A minibinder against a BIM1-like protein from Plectosphaerellaceae

The binder covered a surface of strands and adjoining loops on the copper acquisition factor BIM1-like domain-containing protein from Plectosphaerellaceae. Aromatic and aliphatic side chains lay there among polar groups, and the target's hydrophobic C-terminal stretch provided further contact. The binder was a chain of 75 residues in four helices.

Target sequence: MVAKSFLTLATAGLAAAHYSVLYPDWRADTLEDTEETGYSQWTWPCGGVEYGSGNRTDWPLANGSIAFQLGHAFNYAFINVGLEDPTTGNITSFNISLTPQLTNTSGHGTLCLDGLTLPTDLNIEDGTNASIQTIMVGPSGQAQYNCADIRLTSQAAGPAEGQCVTEDAEAVVIKGEGSGSSDDHDDHDGGDDDSASETSSAAGAAATTAPPSSAALNSAYMSTVVGLGMAVVFGLTL

Starting binder sequence: QSLREAVRELQRRNLQRGLKAILQYREEVDAETFRQLFNLQGEAAQNPEALEQLYQFIKENFPPEAVREFERAIQ

Computed backbone of the complex, before any changes:
């Protein structure tokens, strides 16, 4: 009896590599992959949790906060927003970024990110339903996904006292060498250098000059090139 | 059915290996490119028809050496 209980606790410890979204409320608890729910943080785009499954948090258009209980000691972190399509009542993509510069996390503790602001040129109406997607990518390239449903409103109260705090964790904002954000004239050469104590107050200056995607260019193009590299993958689909 | 499951698992492992190779070039592309990558790869891991879009995205947005390493890793 005791040995079974102890083993159960040890198994829960291994699942600690998963992370939690502490605020705003995540759609559901995804810490353990279960066949009963089908939830898994490895499942794109929201850990297998459907939009609308949990609480919806009022969340501001500017200076929003998000809190994590970190799992892996290091992650590349992405925080994205998808707006509800009013014609379908669903989220079709998470195409809005709240992390315009590459952001790393370190440590196993709790992390509060604040100052998260939606682009003002999108003219998002107060009261718009949306969902936050979080992605934590470990050094192995594995990505973990969680989502939190929100209502974007200037009347949001924000997190309760103590609900968004940083302890035994750190976030570092870095810039890629190919970044179009040269207006800031980044004095750091990027990477995971910890010499920057981080002037996170400048995080809003990210460039939006990413080149237009030619990905729509094409299936005809793809059939000649992909055939060389990925034919096995396509040929074995059901 | 177990053959199909084994093939899908091999495809997932190959894709993960390719993405690990791409991470070595994280500082040569901007954060928007990297963000789009991890949504496209998540979709492609679950929907084979999205693999073509992922591959084209990598070819168009990453340096040629990164593309070659990705291609090598997913064989």
């Amino acid at each position: 009896m005791v040995a079974k209980s102890f083993l159960t606790l040890a198994t829960a410890g291994l699942a600690a590599a998963h992370y939690s979204v502490l605020y705003p409320d995540w759609r559901a608890d995804t810490l353990e992959d279960t066949e009963e729910t089908g939830y898994s943080q490895w499942t794109w785009p929201c850990g297998g949790v459907e939009y609308g499954s949990g609480n919806r948090t009022d969340w501001p258009l500017a200076n929003g906060s998000i809190a994590f209980q970190l799992g892996h000691a290091f992650n590349y972190a992405f925080i994205n927003v998808g707006l509800e399509d009013p014609t379908t009542g669903n989220i079709t993509s998470f195409n809005i970024s709240l992390t315009p510069q590459l952001t790393n996390t370190s440590g196993h503790g709790t992390l509060c990110l604040d100052g998260l602001t939606l682009p003002t040129d999108l003219n998002i109406e107060d009261g718009t339903n949306a969902s936050i997607q979080t992605i934590m990518v470990g050094p192995s390239g594995q990505a973990q996904y969680n989502c939190a449903d929100i209502r974007l409103t200037s009347q949001a109260a924000g997190p309760a006292e103590g609900q968004c705090v940083t302890e035994d964790a750190e976030a570092v904002v870095i810039k890629g060498e190919g970044s179009g954000s040269s207006d800031d004239h980044d004095d750091h050469d990027g990477g995971d250098d910890d010499s920057a104590s981080e002037t996170s107050s400048a995080a809003g200056a990210a460039a939006t000059t990413a080149p237009p995607s030619s990905a729509a260019l094409n299936s005809a193009y793809m059939s000649t090139v992909v055939g060389l590299g990925m034919a096995v993958v396509f040929g074995l689909t059901l | 059915q177990s053959l199909r499951e084994a093939v899908r698992e091999l495809q997932r492992r190959n894709l993960q290996r390719g993405l690990k190779a791409i991470l070595q070039y994280r500082e040569e592309v901007d954060a928007e490119t990297f963000r789009q990558l991890f949504n496209l790869q998540g979709e492609a891991a679950q929907n084979p028809e999205a693999l073509e879009q992922l591959y084209q995205f990598i070819k168009e947005n990453f340096p040629p050496e990164a593309v070659r390493e990705f291609e090598r890793a997913i064989q």

All structures and effects on binding were computed with a model, not measured. Each round made two replacements in the parent sequence, the best binder up to that point, so each outcome belonged to the pair.

Round 1 tried Q46D+E60D. Q46, in helix 2, rested on target T43 and W44 and hydrogen-bonded to the W44 backbone, while E60 in helix 3 had no lasting contact. Predicted affinity fell sharply. The binder shifted, D46 disengaged and D60 grazed target A220. The shorter, charged aspartate probably could not reproduce the glutamine's contacts.

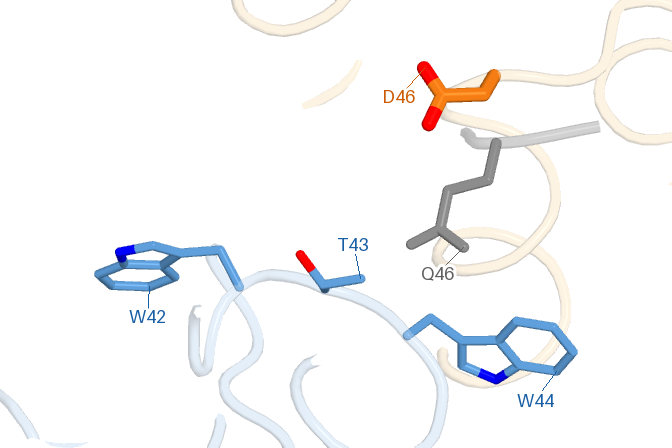
Q46D beside target W42, T43 and W44, with the old side chain gray, the new one orange and target residues blue. Each close-up shows one of several predicted models, with close polar atoms joined by dashes; the text goes by what most predictions agree on, which may be fewer bonds.

Round 2 combined V7L+Q46A, changing the same glutamine and a helix 1 valine that brushed target L236. The variant was predicted to bind worse. Neither new residue held a contact, and alanine presumably lacked the reach to meet target W44.

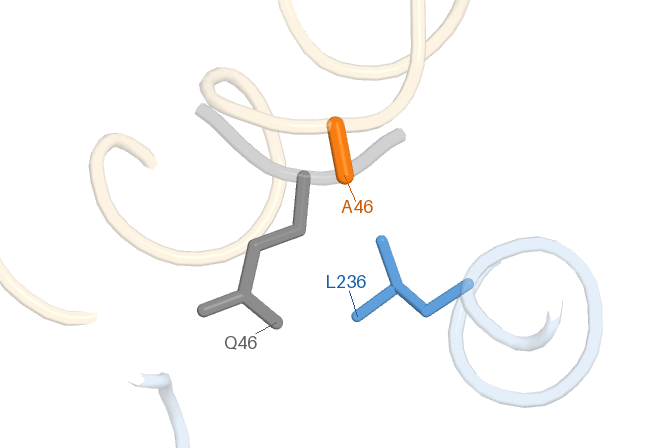
Q46A, with the parent laid onto the new pose and target L236 drawn.

In round 3, Q11E+Q46M altered Q46 along with Q11 of helix 1, which lay against target V233 and hydrogen-bonded to its backbone. Predicted binding was weaker. E11 lost contact and M46 retained only target T43, suggesting that length alone could not substitute for the amide.

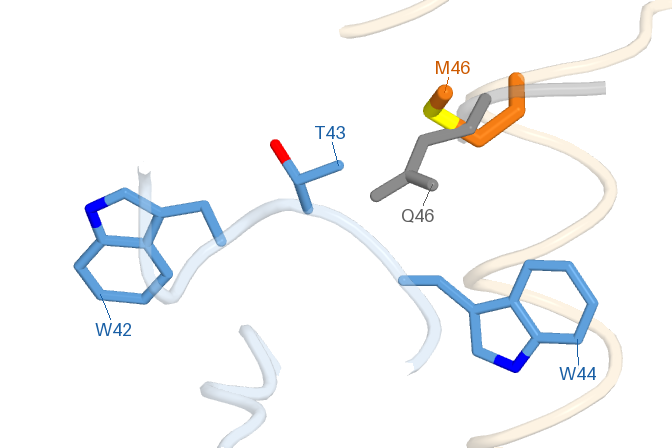
Q46M beside target W42, T43 and W44.

Round 4 introduced G42T+E43W in helix 2, where G42 lightly touched target W44 and Y145, and E43 leaned on W44. The pair was expected to hurt greatly, and the binder could not be placed reliably. Added bulk may have crowded this close approach.

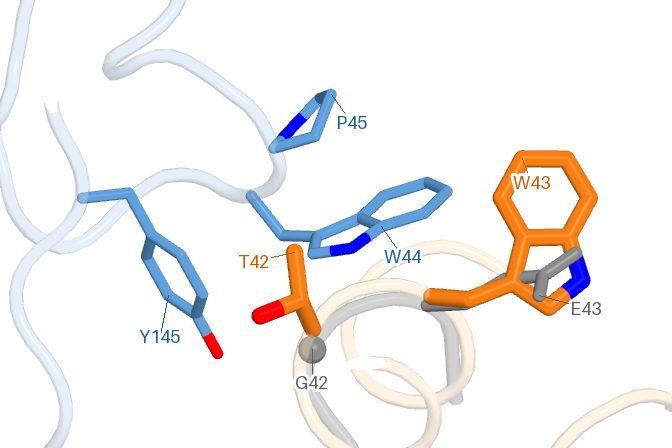
G42T+E43W laid onto the parent's pose, near target W44, P45 and Y145.

Round 5 tested F38H+K59Y. F38 in helix 2 sat against target F78 and V137, its backbone hydrogen-bonded to target Y145; K59 in helix 3 had no regular partner. The variant came out far behind in the prediction, with no dependable pose. The smaller, more polar histidine was probably a poor match for that hydrophobic patch.

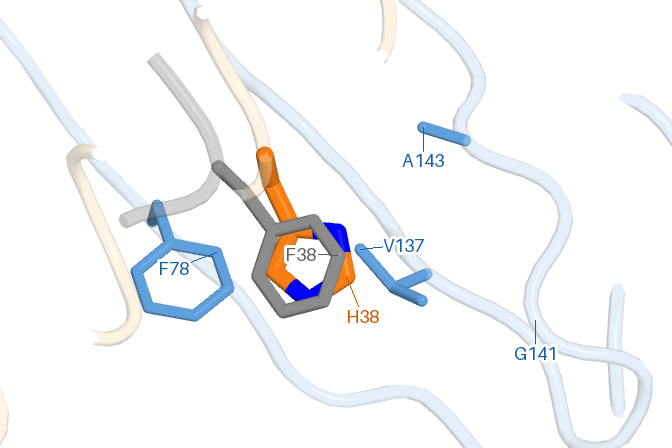
F38H among target F78, V137, G141 and A143.

In round 6, E43N+E52D shortened the glutamate on target W44 and another, in helix 3, that skimmed target S223 and V226. Predicted affinity fell. N43 still met W44, D52 disengaged, and binder F34 gained target L102 as the pose shifted. These small changes offered no clear cause.

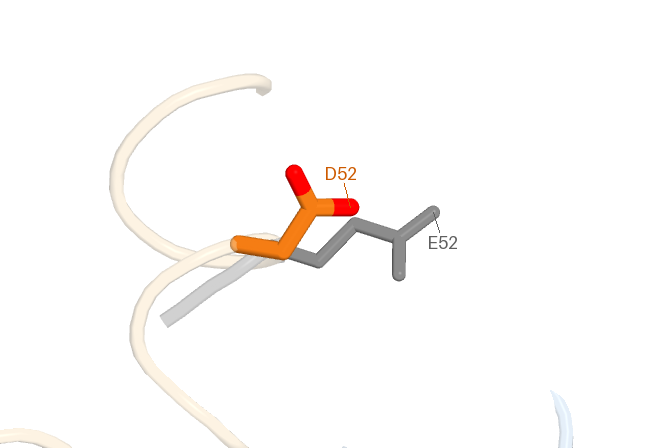
E52D, with the parent laid onto the new pose and no target residue near enough to draw.

Round 7 made V7I+E27D in helix 1. V7 lay at the edge of target L236, and E27 had no persistent contact. This binder was predicted to bind worse. Its pose shifted and neither new residue engaged the target, leaving the loss largely unexplained.

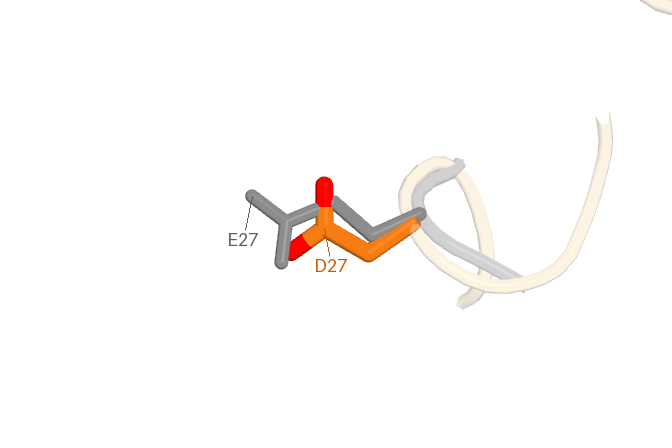
E27D, with the parent laid onto the new pose and no target residue in drawing range.

Round 8, V7P+E52W, revisited the light contacts with target L236, S223 and V226. The replacements were expected to hurt. Both positions lost contact, and binder Q46 stopped packing against target W44. Proline may also have disturbed helix 1.

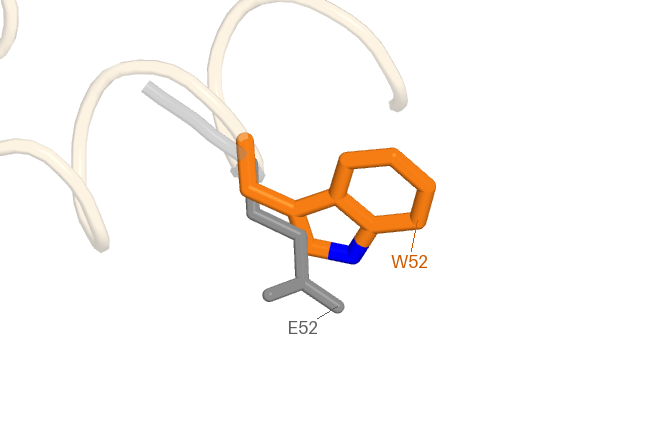
E52W, with the parent laid onto the new pose and no target residue close enough to show.

Round 9 brought E27T+Q56V to positions in helices 1 and 3 that lacked steady partners. Predicted binding was about the same, and the pair was not kept. T27 just reached target E177 and V56 remained free, consistent with peripheral roles.

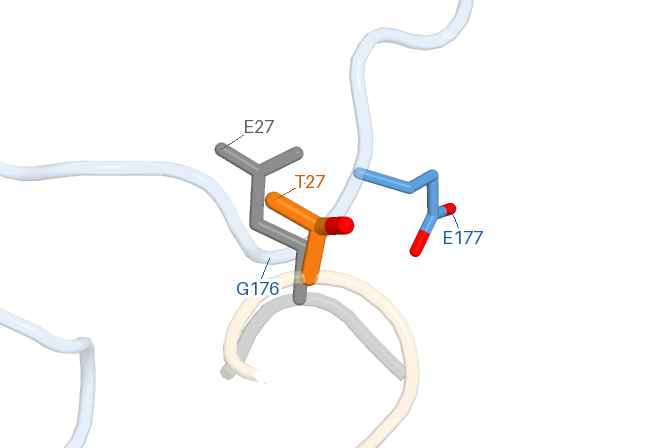
E27T near target G176 and E177, with the parent laid onto the new pose.

In round 10, Q16N+L51I changed a helix 1 residue lying on target Q142 and a helix 3 residue lying on target F234. The variant came out behind in the prediction. N16 kept its partner, but I51 exchanged F234 for a faint contact with target V226, so lost hydrophobic packing was a plausible cause.

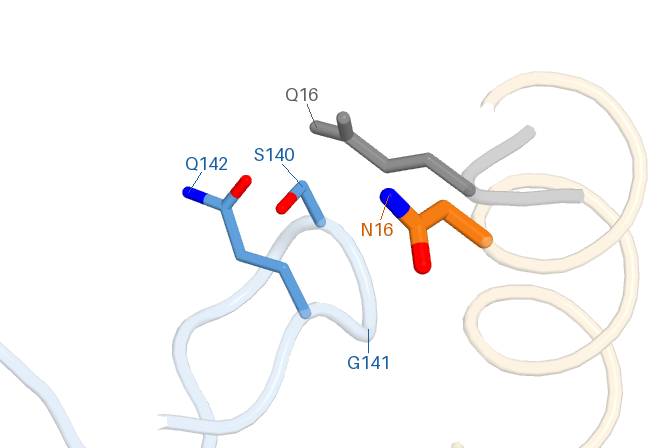
Q16N beside target S140, G141 and Q142.

Round 11 tried D30K+N39G. D30, in a loop, grazed target G178. N39 in helix 2 hydrogen-bonded to target W44 and Q133 through its side chain, and to W44 through its backbone. Predicted affinity fell steeply, and no reliable pose emerged. Glycine removed the amide and may have loosened the helix, although the charge reversal could also have contributed.

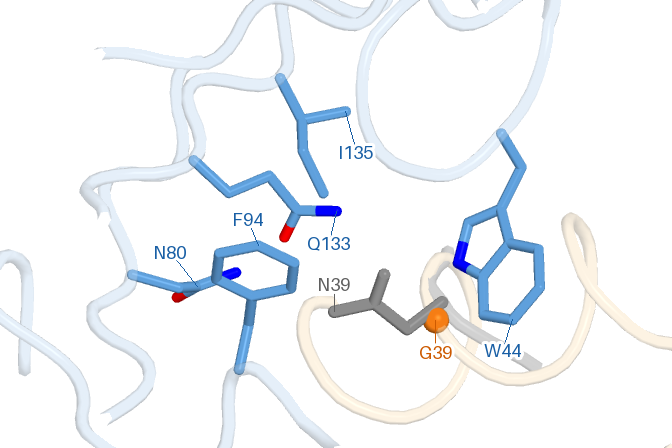
N39G laid onto the parent's pose, among target W44, N80, F94, Q133 and I135.

Round 12 applied G42L+E60N to the glycine near target W44 and Y145 and to an unengaged glutamate. Predicted binding was weaker. In a different pose, L42 lightly touched target I135, A143 and Y145, while N60 stayed free. As with threonine, a side chain at position 42 may have been hard to accommodate.

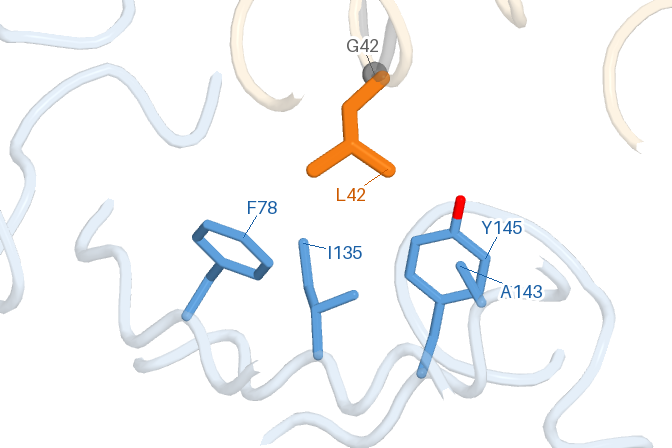
G42L near target F78, I135, A143 and Y145, with the parent laid onto the new pose.

In round 13, V7I+N39W replaced the valine near target L236 and the asparagine bridging target W44 and Q133. The variant was predicted to bind far worse. It adopted another pose, with W39 against target N95 and I7 out of contact. The large indole apparently could not fill the amide's bridging role.

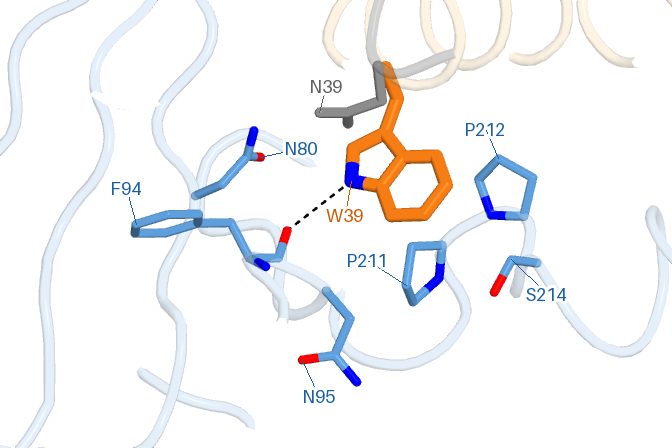
N39W near target N80, F94 and N95, with the parent laid onto the new pose.

Round 14 tested R4V+R35F. R4 in helix 1 had no stable contact, whereas R35 in helix 2 lay across target F78, N80 and S97. The pair came out far behind in the prediction, and its placement was uncertain. A rigid ring may have fitted this partly polar site poorly.

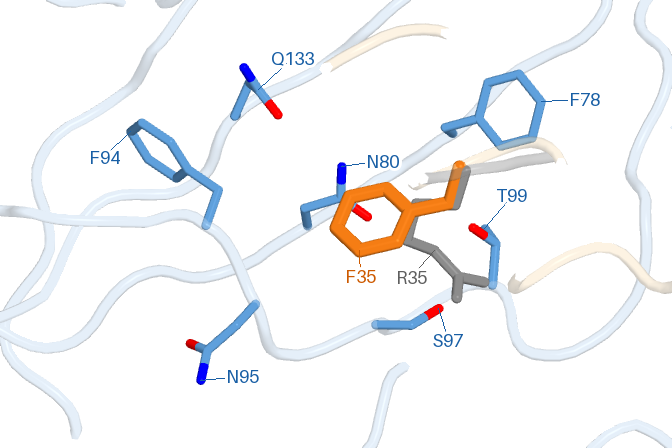
R35F laid onto the parent's pose, with target residues including F78, N80, F94 and S97.

Round 15 placed V7R+Q11R in helix 1, where V7 brushed target L236 and Q11 hydrogen-bonded to target V233. Predicted affinity rose, and this variant became the parent sequence. In the shifted pose, R7 grazed target L238 and R11 had no steady partner. The bond to V233 thus seemed dispensable, but the contacts did not explain the gain.

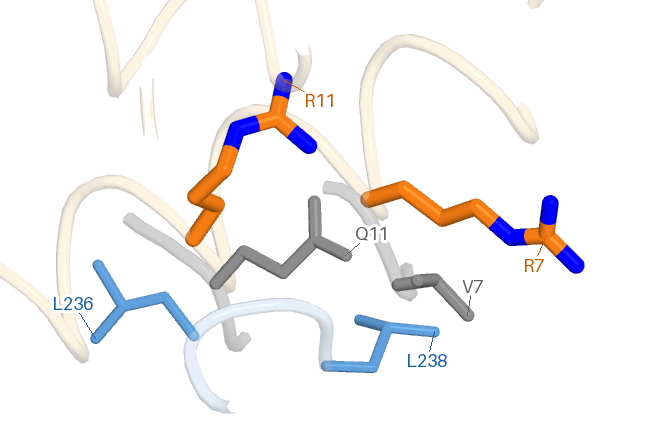
V7R+Q11R near target L236 and L238, with the parent laid onto the new pose.

Round 16 added K20Q+N39T to that parent. K20 in helix 1 rested on target S140, and N39 still bridged target W44 and Q133. Predicted binding was much weaker. The pose changed, with Q20 keeping its partner but T39 only skimming W44. Threonine was probably too short to preserve the hydrogen bonds.

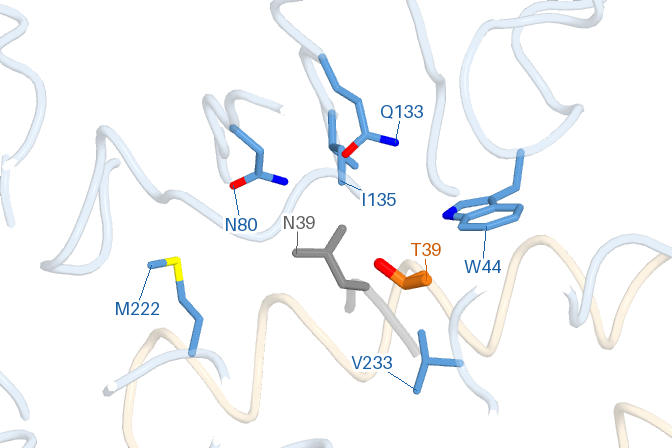
N39T with target residues including W44, N80, Q133 and I135.

Round 17 made A6W+R35A. A6 in helix 1 was unengaged, while R35 now lay on target N80 and S97 and hydrogen-bonded to the backbone of target F94. Predicted affinity was essentially unchanged, and the parent sequence stayed. In a different pose, A35 met target F78 and W6 remained free. Arginine therefore seemed inessential, suggesting that round 14 had suffered from the added ring or from R4V.

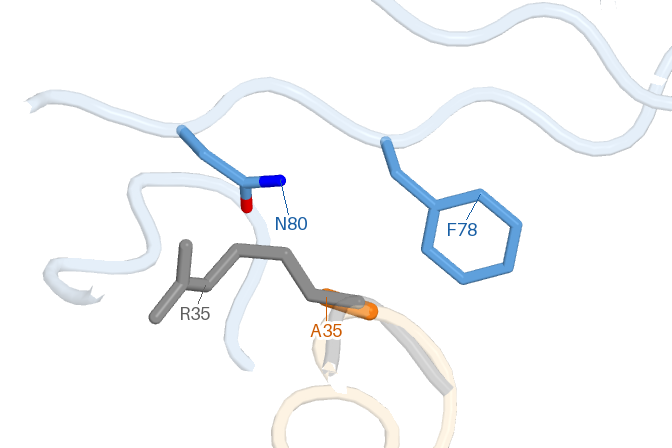
R35A near target F78 and N80, with the parent laid onto the new pose.

Round 18 combined L19I+N39Q. L19 in helix 1 just reached target G141, and N39 held its bonds to target W44 and Q133. The variant came out ahead in the prediction, and both replacements were kept. I19 settled against G141, and Q39 preserved the asparagine's hydrogen bonds. As the pose shifted, binder D30 left target S179, binder R35 left target S97, and binder Q46 lost its bond to the W44 backbone. Closer packing with a retained amide may have outweighed those losses.

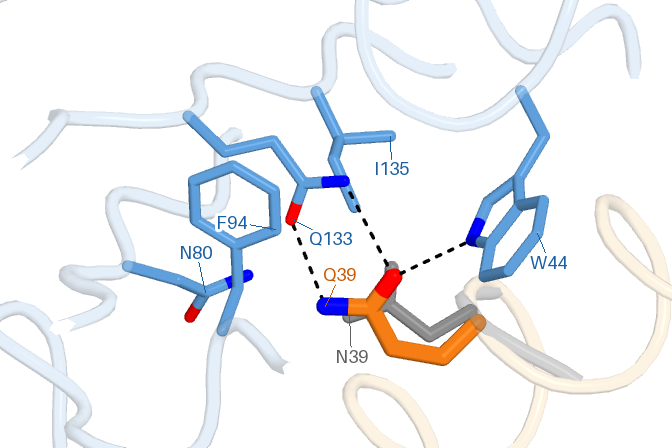
N39Q among target W44, N80, F94, Q133 and I135, with the parent laid onto the new pose.

The best design overall carried V7R+Q11R+L19I+N39Q. It was predicted to bind far better than the starting binder, with a confidently modelled interface.

Final binder sequence: QSLREARRELRRRNLQRGIKAILQYREEVDAETFRQLFQLQGEAAQNPEALEQLYQFIKENFPPEAVREFERAIQ

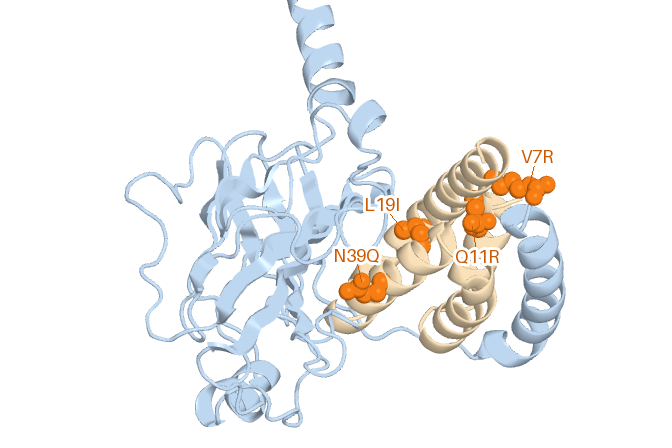
The final complex, with the target pale blue, the binder pale orange and side chains that differ from the start as orange spheres.

The predictions favored an interface built around binder helix 2. Position 38 suited a hydrophobic ring, which in the final design met target F78, I135, V137 and A143. Position 39 suited an amide, asparagine or glutamine, bridging target W44 and Q133. Glycine at 42, glutamate at 43 and glutamine at 46 were preferred beside target W44, while position 35 accepted arginine or alanine. On helix 1, the favored combination placed I19 on target G141 and Q16 on target G141 and Q142, with arginines at 7 and 11. Binder R11 and the helix 3 residue L51 both ended up against target L236. Binder L23 and R26 on target Y76, F34 on target F78 and Q41 on target Y145 also formed part of the interface but were never varied.

The predictions disfavored variants that removed the amide at 39 or 46, added bulk at 42, or put histidine at 38 or phenylalanine at 35. Because every replacement came with a partner, these preferences remained inferences, best supported where different replacements at one position pointed the same way.